# Editing a nanobody against an ABM domain-containing protein

Our target is an ABM domain-containing protein from unclassified Candidatus Aminicenantes: MNLRVGRRTGFMIPNPADTKNPSKTRGENMFARVTTLPFLVEKYDEGVRIFKESVVPAAKAQKGFRAAFLLGNRKDGRGLALTFWDDEASAVANEENLYYQEQLIKFLPNFTSDPIREGFEVVVEAR

Our starting binder is a nanobody of 122 residues: QVQLQESGGGLVQAGGSLRLSCAVSGSTSNIISVGWYRQAPGKQREFVASIRSNGRIDYRDSVKGRFTISRDNAKNTVYLQMNSLKPEDTAVYYCNAFSQFRGPIDRFKIYWGQGTQVTVSS

Folding the sequences together gives this model.
């Protein structure tokens, strides 16, 4: 039995039985946070700037941070913030330390509607 | 629903003081922050100050040391004490409340007051 203390880490030690033990015996899958950023069209560039200059550095400082993306549609101002974390526990801890509230508040005058946030396990990763 | 009513704006000479009030009513238990924003003619609405439900306070750098945000939970009212006012502080000041409703999907609600005019003459 591969006894992994602290299991669900971002680092996996290979073992010879990988074909016998499915990839689910690795650490926990990454966890994603998906937040709508419904920008006014005329505020789109300011929203992108806030994400780049404030959100990204703040997220990178959080334990368990893996990646961040801001998807955008300039035609209608819709933004979609994606952040990726080592595991769900890391993402939850960052919620509890109020990091995301601090960042989201910076966008409030730029929004056309109310944001929504969801969490997802990353179940397939391809490059 | 959350309702916000600002008061306390007016005309004041440079160096003077004003206190803005934001009376907060309705479904207040899910509010995570109440804050003040301002918009001068021809400019974008900008952050001034906020107070979060956990007591954390933040200020725009240009008002730090001159403005103080506070709250009175018994009255559900948030105040902005504005001292050493400058003509550059002239704007419509808006109260904002931001609520979070946790669940399988986190939903947020953004509420804005009607604004109160602050005019600082030189």
């Amino acid at each position: 039995m591969n006894l992994r203390v602290g299991r669900r880490t971002g680092f996996m030690i290979p073992n010879p039985a990988d074909t016998k033990n499915p990839s689910k015996t690795r650490g926990e899958n990454m966890f994603a946070r998906v937040t709508t950023l419904p920008f006014l069209v005329e505020k789109y560039d300011e929203g992108v700037r806030i994400f780049k200059e404030s959100v990204v550095p703040a997220a990178k400082a959080q334990k368990g941070f893996r990646a961040a993306f801001l998807l955008g549609n300039r035609k209608d101002g819709r933004g979609l913030a994606l952040t990726f974390w080592d595991d769900e526990a890391s993402a939850v801890a960052n919620e509890e330390n109020l990091y995301y509230q601090e960042q989201l508040i910076k966008f409030l005058p730029n929004f056309t509607s109310d944001p929504i946030r969801e969490g997802f396990e990353v179940v397939v990763e391809a490059r | 629903q959350v309702q916000l009513q600002e008061s306390g704006g007016g005309l004041v000479q440079a160096g003077g003081s004003l206190r803005l009030s934001c009376a907060v009513s309705g479904s207040t238990s899910n509010i995570i922050s109440v804050g003040w924003y301002r918009q001068a003619p021809g400019k974008q609405r900008e952050f001034v100050a906020s107070i979060r439900s956990n007591g954390r306070i933040d200020y725009r750098d240009s008002v730090k040391g001159r403005f103080t945000i506070s709250r009175d939970n018994a009255k559900n009212t948030v105040y902005l004490q504005m001292n050493s006012l400058k003509p550059e502080d002239t704007a419509v000041y808006y109260c904002n409340a931001f609520s979070q409703f946790r669940g399988p999907i986190d939903r947020f609600k953004i509420y804005w007051g009607q604004g109160t005019q602050v005019t600082v003459s030189s």

The site combines a helical stretch, where the target's hydrophobic Leu104, Ile105 and Leu108 follow the acidic Glu95 and Glu102, with a loop and strand running from Phe111 to Glu118. Numbering is sequential along each chain and follows no antibody scheme. Every structure and binding effect here is computed rather than measured. Each design is built on the best so far, which we call the working design.

## Ile105Val/Asp106Glu

We begin in CDR3. The binder's Ile105 rests on target Glu118, while Asp106 holds target Arg117 through a backbone hydrogen bond and a salt bridge. With both edits, the binder is predicted to be tighter, and it becomes the working design. The new residues keep those contacts and others shift nearby, so neither edit can claim the credit.

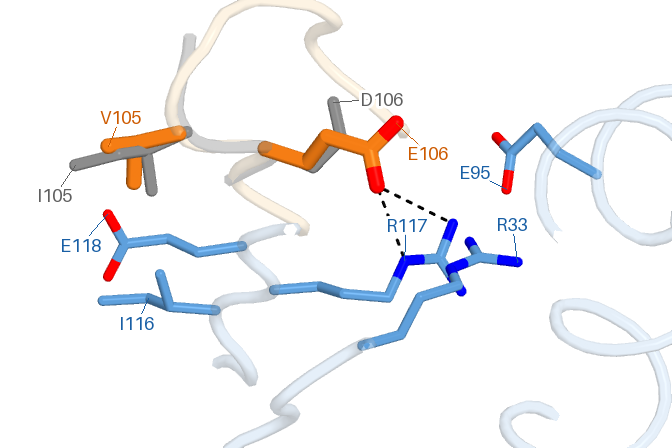
Ile105Val/Asp106Glu near target Arg117 and Glu118, with old side chains gray, new ones orange and target residues blue. Only one of the repeated predictions is pictured each time, with dashes for its possible hydrogen bonds; only those that persist from model to model count as bonds in the text.

## Phe98Val

Phe98, in CDR3, lies against the target's Leu104, Ile105 and Leu108. When you put valine here, predicted affinity falls sharply. Valine only grazes Leu108, and is probably too short to fill this hydrophobic patch.

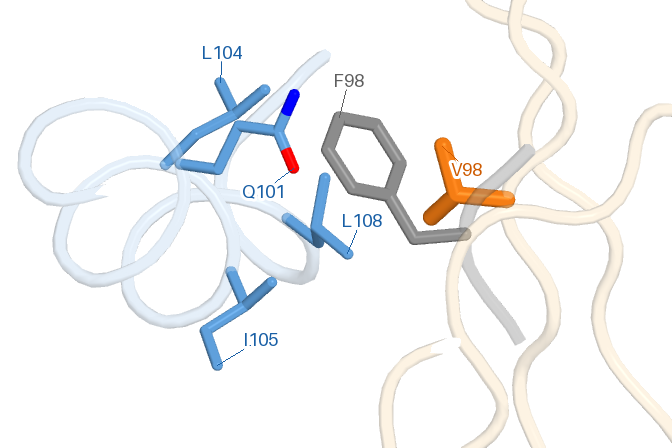
Phe98Val facing target Leu104, Ile105 and Leu108.

## Asn54Glu

Asn54, in CDR2, just brushes target Leu98. Given glutamate instead, the modelled complex is about as stable as before, and we keep asparagine. Glutamate is just as marginal a contact, suggesting that this position contributes little.

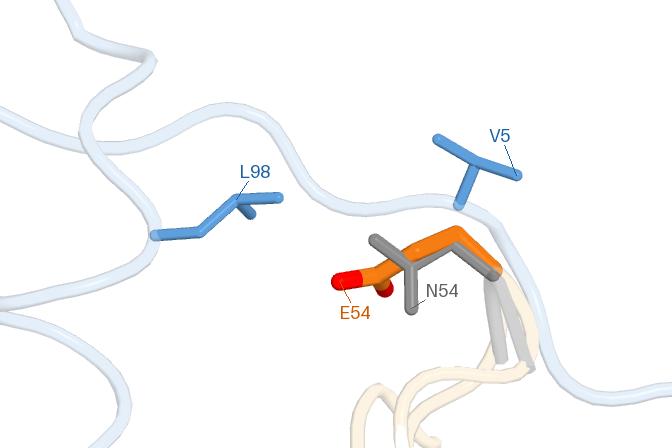
Asn54Glu near target Val5 and Leu98, with the old binder laid onto the new pose.

## Asn96Asp

Asn96, at the base of CDR3, skims target Leu108. Aspartate here is expected to make the binder less potent. It has no steady contact, and the binder's Ile110 loses its backbone hydrogen bond to target Asp114. A charge beside the hydrophobic patch may unsettle the region.

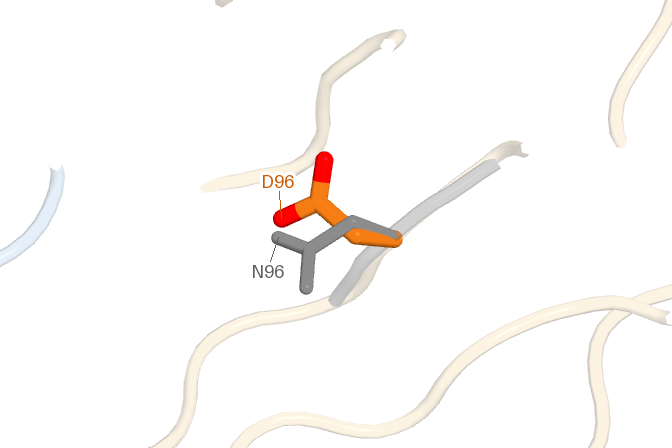
Asn96Asp, with the old binder laid onto the new pose and no target residue close enough to draw.

## Val105Lys

The binder's Val105 sits against target Glu118, and the lysine variant is a worse binder in the prediction. Lysine touches target Ile116 and Glu118 but forms no salt bridge. Putting opposite charges near each other does not ensure that they pair.

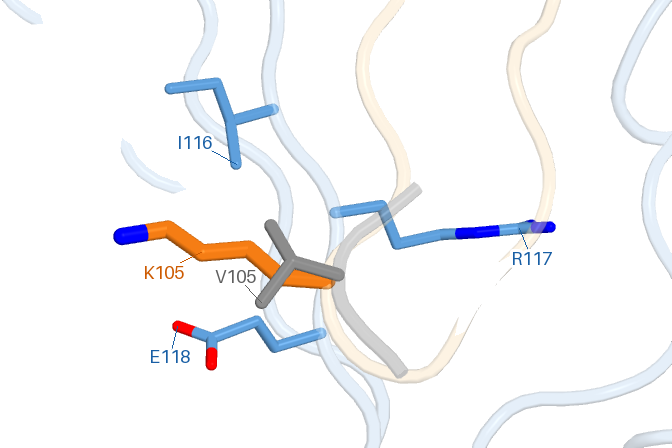
Val105Lys beside target Ile116, Arg117 and Glu118.

## Ser33Ala/Phe108Tyr

Ser33, in CDR1, touches target Ile105, while Phe108, in CDR3, meets target Pro115 and Arg117. Edit both, and the computed binding is about as tight as before, so the working design stays. Tyrosine adds a hydrogen bond to target Gln101, but the binder's Glu106 loses its salt bridge, and the changes may cancel.

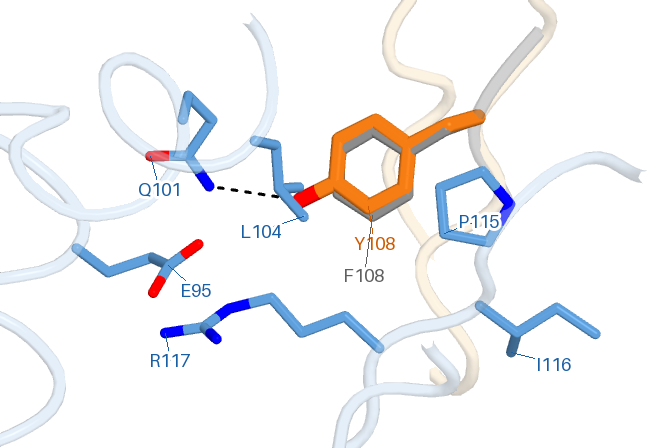
Phe108Tyr among target Gln101, Leu104, Pro115 and Arg117.

## Arg107Lys/Ile110Val

In CDR3, Arg107 grazes target Pro115, while Ile110 leans on target Leu108 and hydrogen-bonds through its backbone to target Asp114. When you make both edits, predicted affinity falls. Lysine stays peripheral, and valine hardly reaches either partner, making the shortening at 110 the likelier cause.

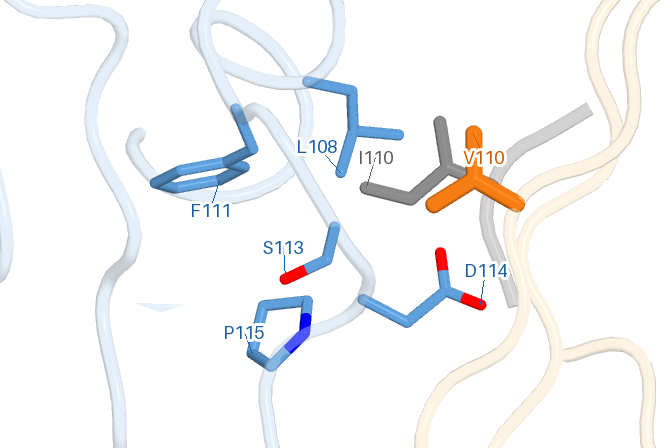
Ile110Val near target Leu108, Phe111 and Asp114.

## Asp58Phe/Phe98Asp/Ile110Phe

Asp58, in CDR2, lies against the like-charged target Glu102, while the binder's Phe98 and Ile110 share target Leu108. With all three replaced, the complex is predicted to be far less stable. No reliable binding arrangement emerges, so we cannot read contacts. Burying aspartate in the hydrophobic patch is a plausible cause, though it is not isolated.

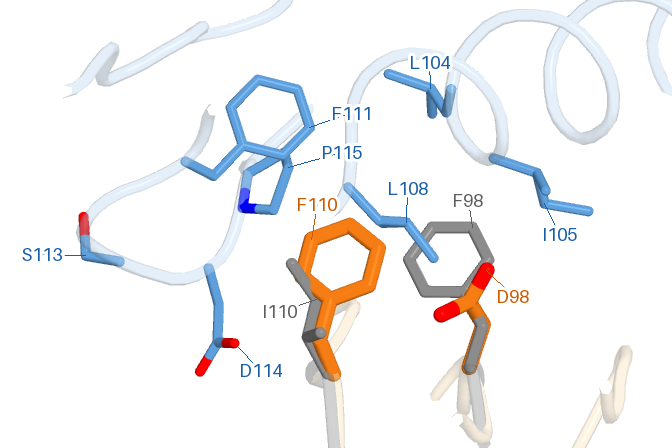
Phe98Asp and Ile110Phe laid onto the earlier design's pose, near target Leu104, Leu108 and Phe111.

## Ile32Thr/Asp58Thr/Lys109Asp

Ile32, in CDR1, contacts target Gln101, Asp58 contacts target Glu102, and Lys109, in CDR3, forms a salt bridge with target Asp114. Together these edits are expected to weaken binding. Both threonines make only faint contact, and Asp109 puts a negative charge beside Asp114, probably turning attraction into repulsion.

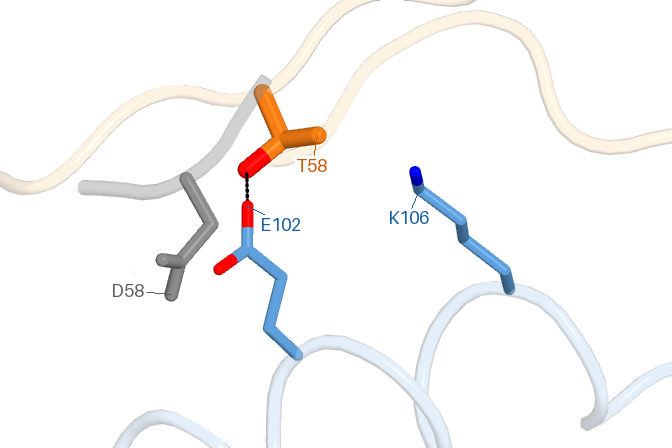
Asp58Thr near target Glu102 and Lys106.

## Lys109Asn

Now Lys109, the partner of target Asp114, changes alone. The asparagine variant is predicted to bind worse than the working design. It still touches Asp114 but cannot form the salt bridge, which suggests that the positive charge itself matters.

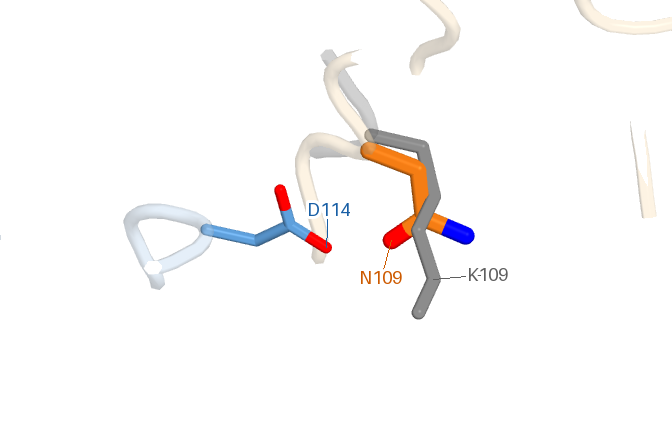
Lys109Asn beside target Asp114.

## Arg52Phe

Arg52, in CDR2, hydrogen-bonds to the backbone of target Leu98 and forms a salt bridge with target Glu102. With phenylalanine, the modelled binder is far tighter, and it becomes the working design. The ring gives up those polar bonds and spreads across the target's Leu98, Gln101, Glu102 and Ile105. Covering this surface with a nonpolar group is apparently worth more than a salt bridge that competes with water.

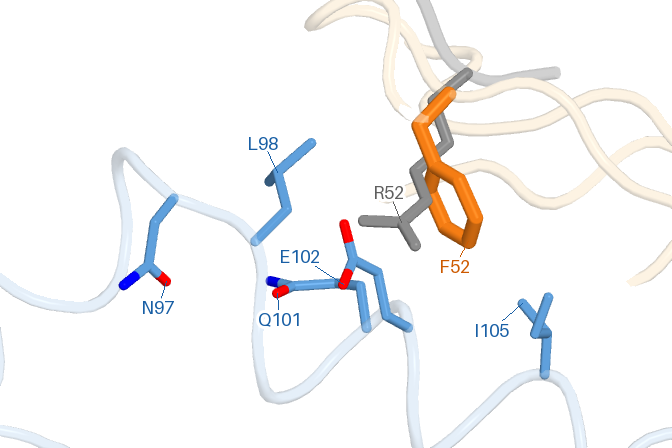
Arg52Phe against target Leu98, Gln101, Glu102 and Ile105.

## Phe52His/Ser53Glu/Pro104Ala

Next to that ring, the binder's Ser53 brushes target Leu98, while Pro104, in CDR3, skims the target strand around Glu118. When you change all three positions, predicted affinity drops steeply. Histidine loses target Gln101 and Ile105, and neither Glu53 nor Ala104 holds a contact. The smaller, more polar ring may be responsible, although the other edits could contribute.

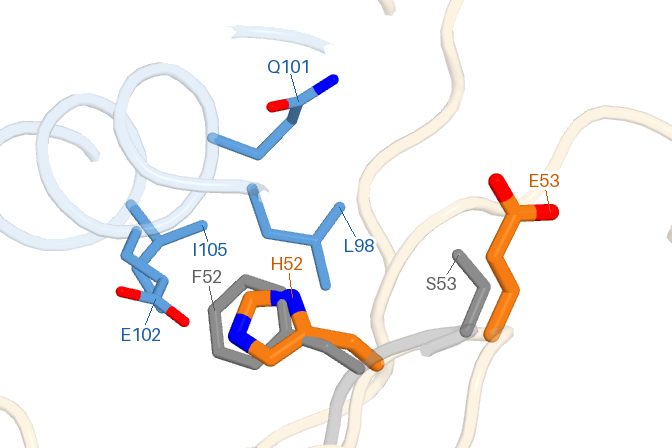
Phe52His and Ser53Glu near target Leu98, Gln101, Glu102 and Ile105.

## Ser53Pro/Phe98Leu/Glu106Asp

The binder's Ser53 lightly touches target Leu98, its Phe98 covers the hydrophobic patch, and its Glu106 pairs with target Arg117. Once the binder acquires these edits, the computed complex is more stable, and we carry all three forward.

Proline makes no steady contact but might stiffen CDR2. Leucine still reaches target Leu104 and Leu108, where valine fell short. Aspartate keeps the bonds to Arg117 and is no longer close to the like-charged target Glu95. We cannot tell which edit brings the gain.

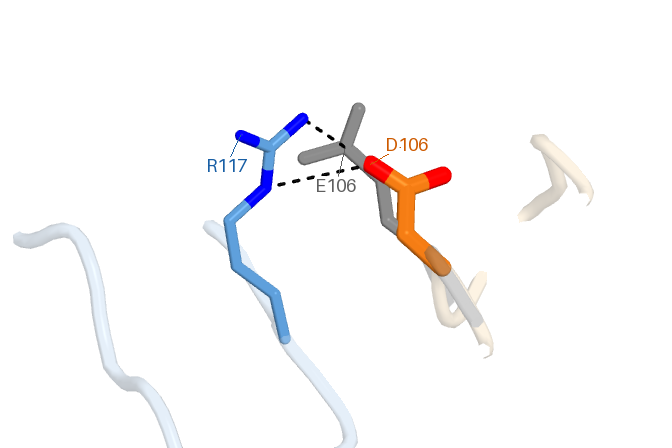
Glu106Asp beside target Arg117.

## Ile32Leu/Ile110Leu

The binder's Ile32 now only grazes target Gln101, while its Ile110 nestles among target Leu108, Phe111 and Pro115. Leucine at both positions is expected to make the binder less potent. Leu32 gains firmer contact with Gln101, but Leu110 loses Phe111 and Pro115, suggesting that isoleucine's branching fits that pocket better.

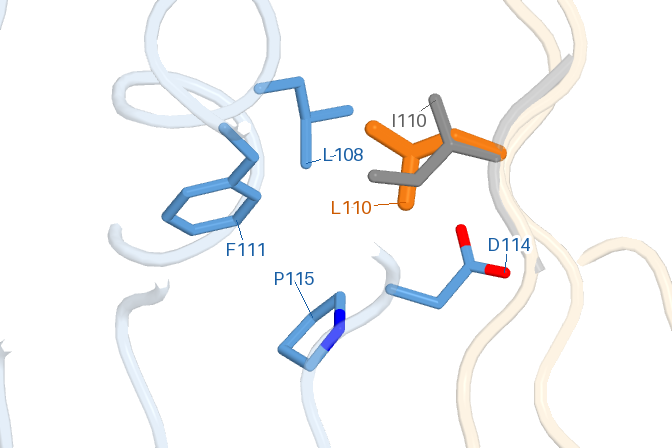
Ile110Leu near target Leu108, Phe111 and Pro115, with the old binder laid onto the new pose.

## Asp106Val

Asp106 grips target Arg117 with both backbone and side chain. The valine variant is predicted to bind about as well, and we keep aspartate. The salt bridge disappears while the backbone hydrogen bond and packing survive, so the charge here seems dispensable.

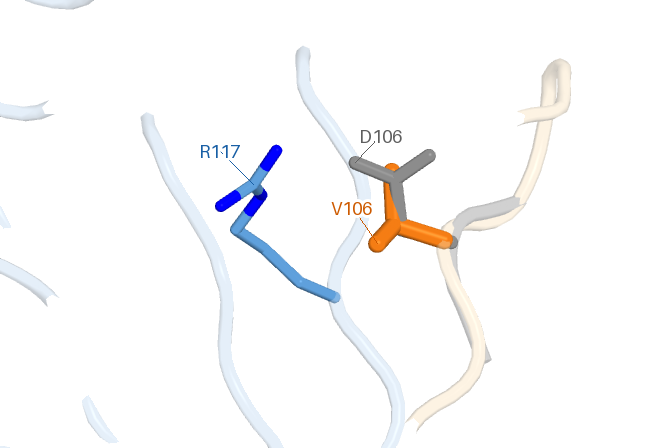
Asp106Val beside target Arg117.

## Phe52Leu/Arg102Ser/Pro104Gly

The binder's Phe52 covers the helical surface, its Arg102 forms a salt bridge with target Glu95, and its Pro104 has no lasting contact. After these edits, modelled binding is about as tight, and the working design stands. Leucine retains target Glu102 and Ile105, perhaps the essential packing, while serine and glycine hold nothing. Removing Arg102 also removes a like charge near target Arg117, which may offset the lost bridge.

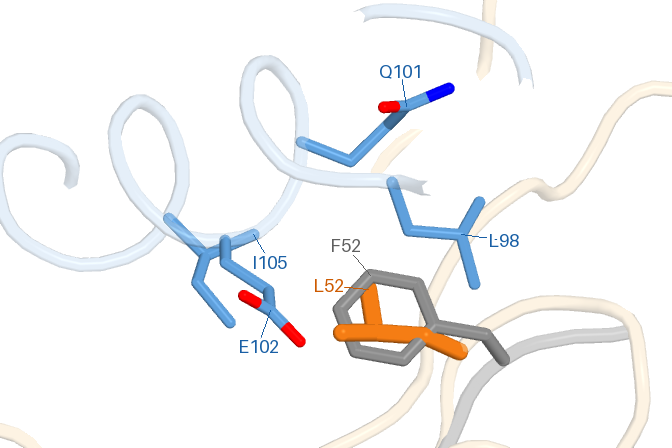
Phe52Leu near target Leu98, Gln101, Glu102 and Ile105.

## Ser33Val

Ser33, in CDR1, now makes only glancing contact with target Ile105. When you put in valine, predicted affinity holds, and we keep serine. Valine sits more firmly on Ile105, and the contacts do not explain why that brings no benefit.

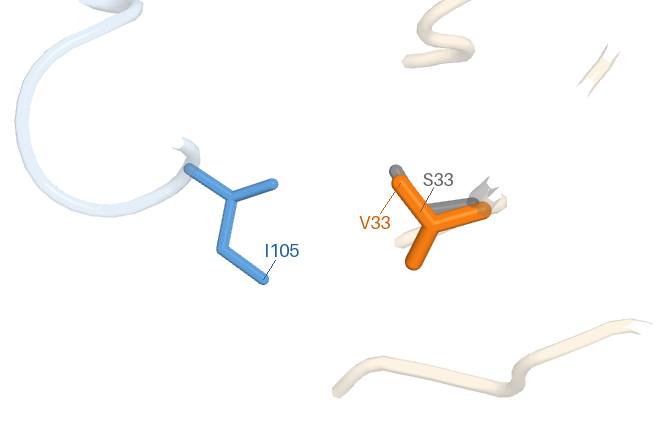
Ser33Val beside target Ile105.

## Arg52Phe/Ser53Pro/Phe98Leu/Ile105Val

The best design carries these four edits and is predicted to bind far better than the start: QVQLQESGGGLVQAGGSLRLSCAVSGSTSNIISVGWYRQAPGKQREFVASIFPNGRIDYRDSVKGRFTISRDNAKNTVYLQMNSLKPEDTAVYYCNALSQFRGPVDRFKIYWGQGTQVTVSS

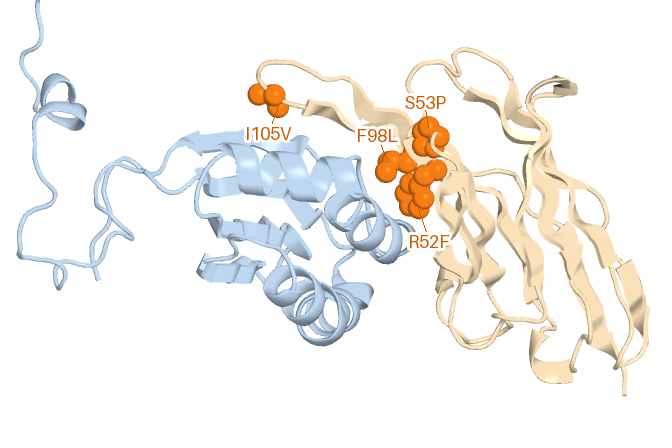
The final complex, with the target pale blue, the binder pale orange and side chains that differ from the start as orange spheres.

So what does this target want? The predictions favor hydrophobic cover for its helical stretch. At binder position 52 that means phenylalanine, the one large gain traced to a single edit, with leucine tolerated in combination. They also favor leucine or phenylalanine at 98 and isoleucine at 110, supported by the framework's Tyr37 and Trp112 against target Pro109.

Along the loop and strand, the favored design pairs the backbone of binder positions 106 and 108 with target Arg117 and Pro115, and keeps a positive Lys109 opposite target Asp114. The salt bridges from binder positions 102 and 106 appear optional.

In the binder, the predictions argue against a short or charged side chain at 98, aspartate at 96, lysine at 105 and losing the charge at 109. More tentatively, since these edits came in groups, they disfavor histidine at 52 and replacing Ile110.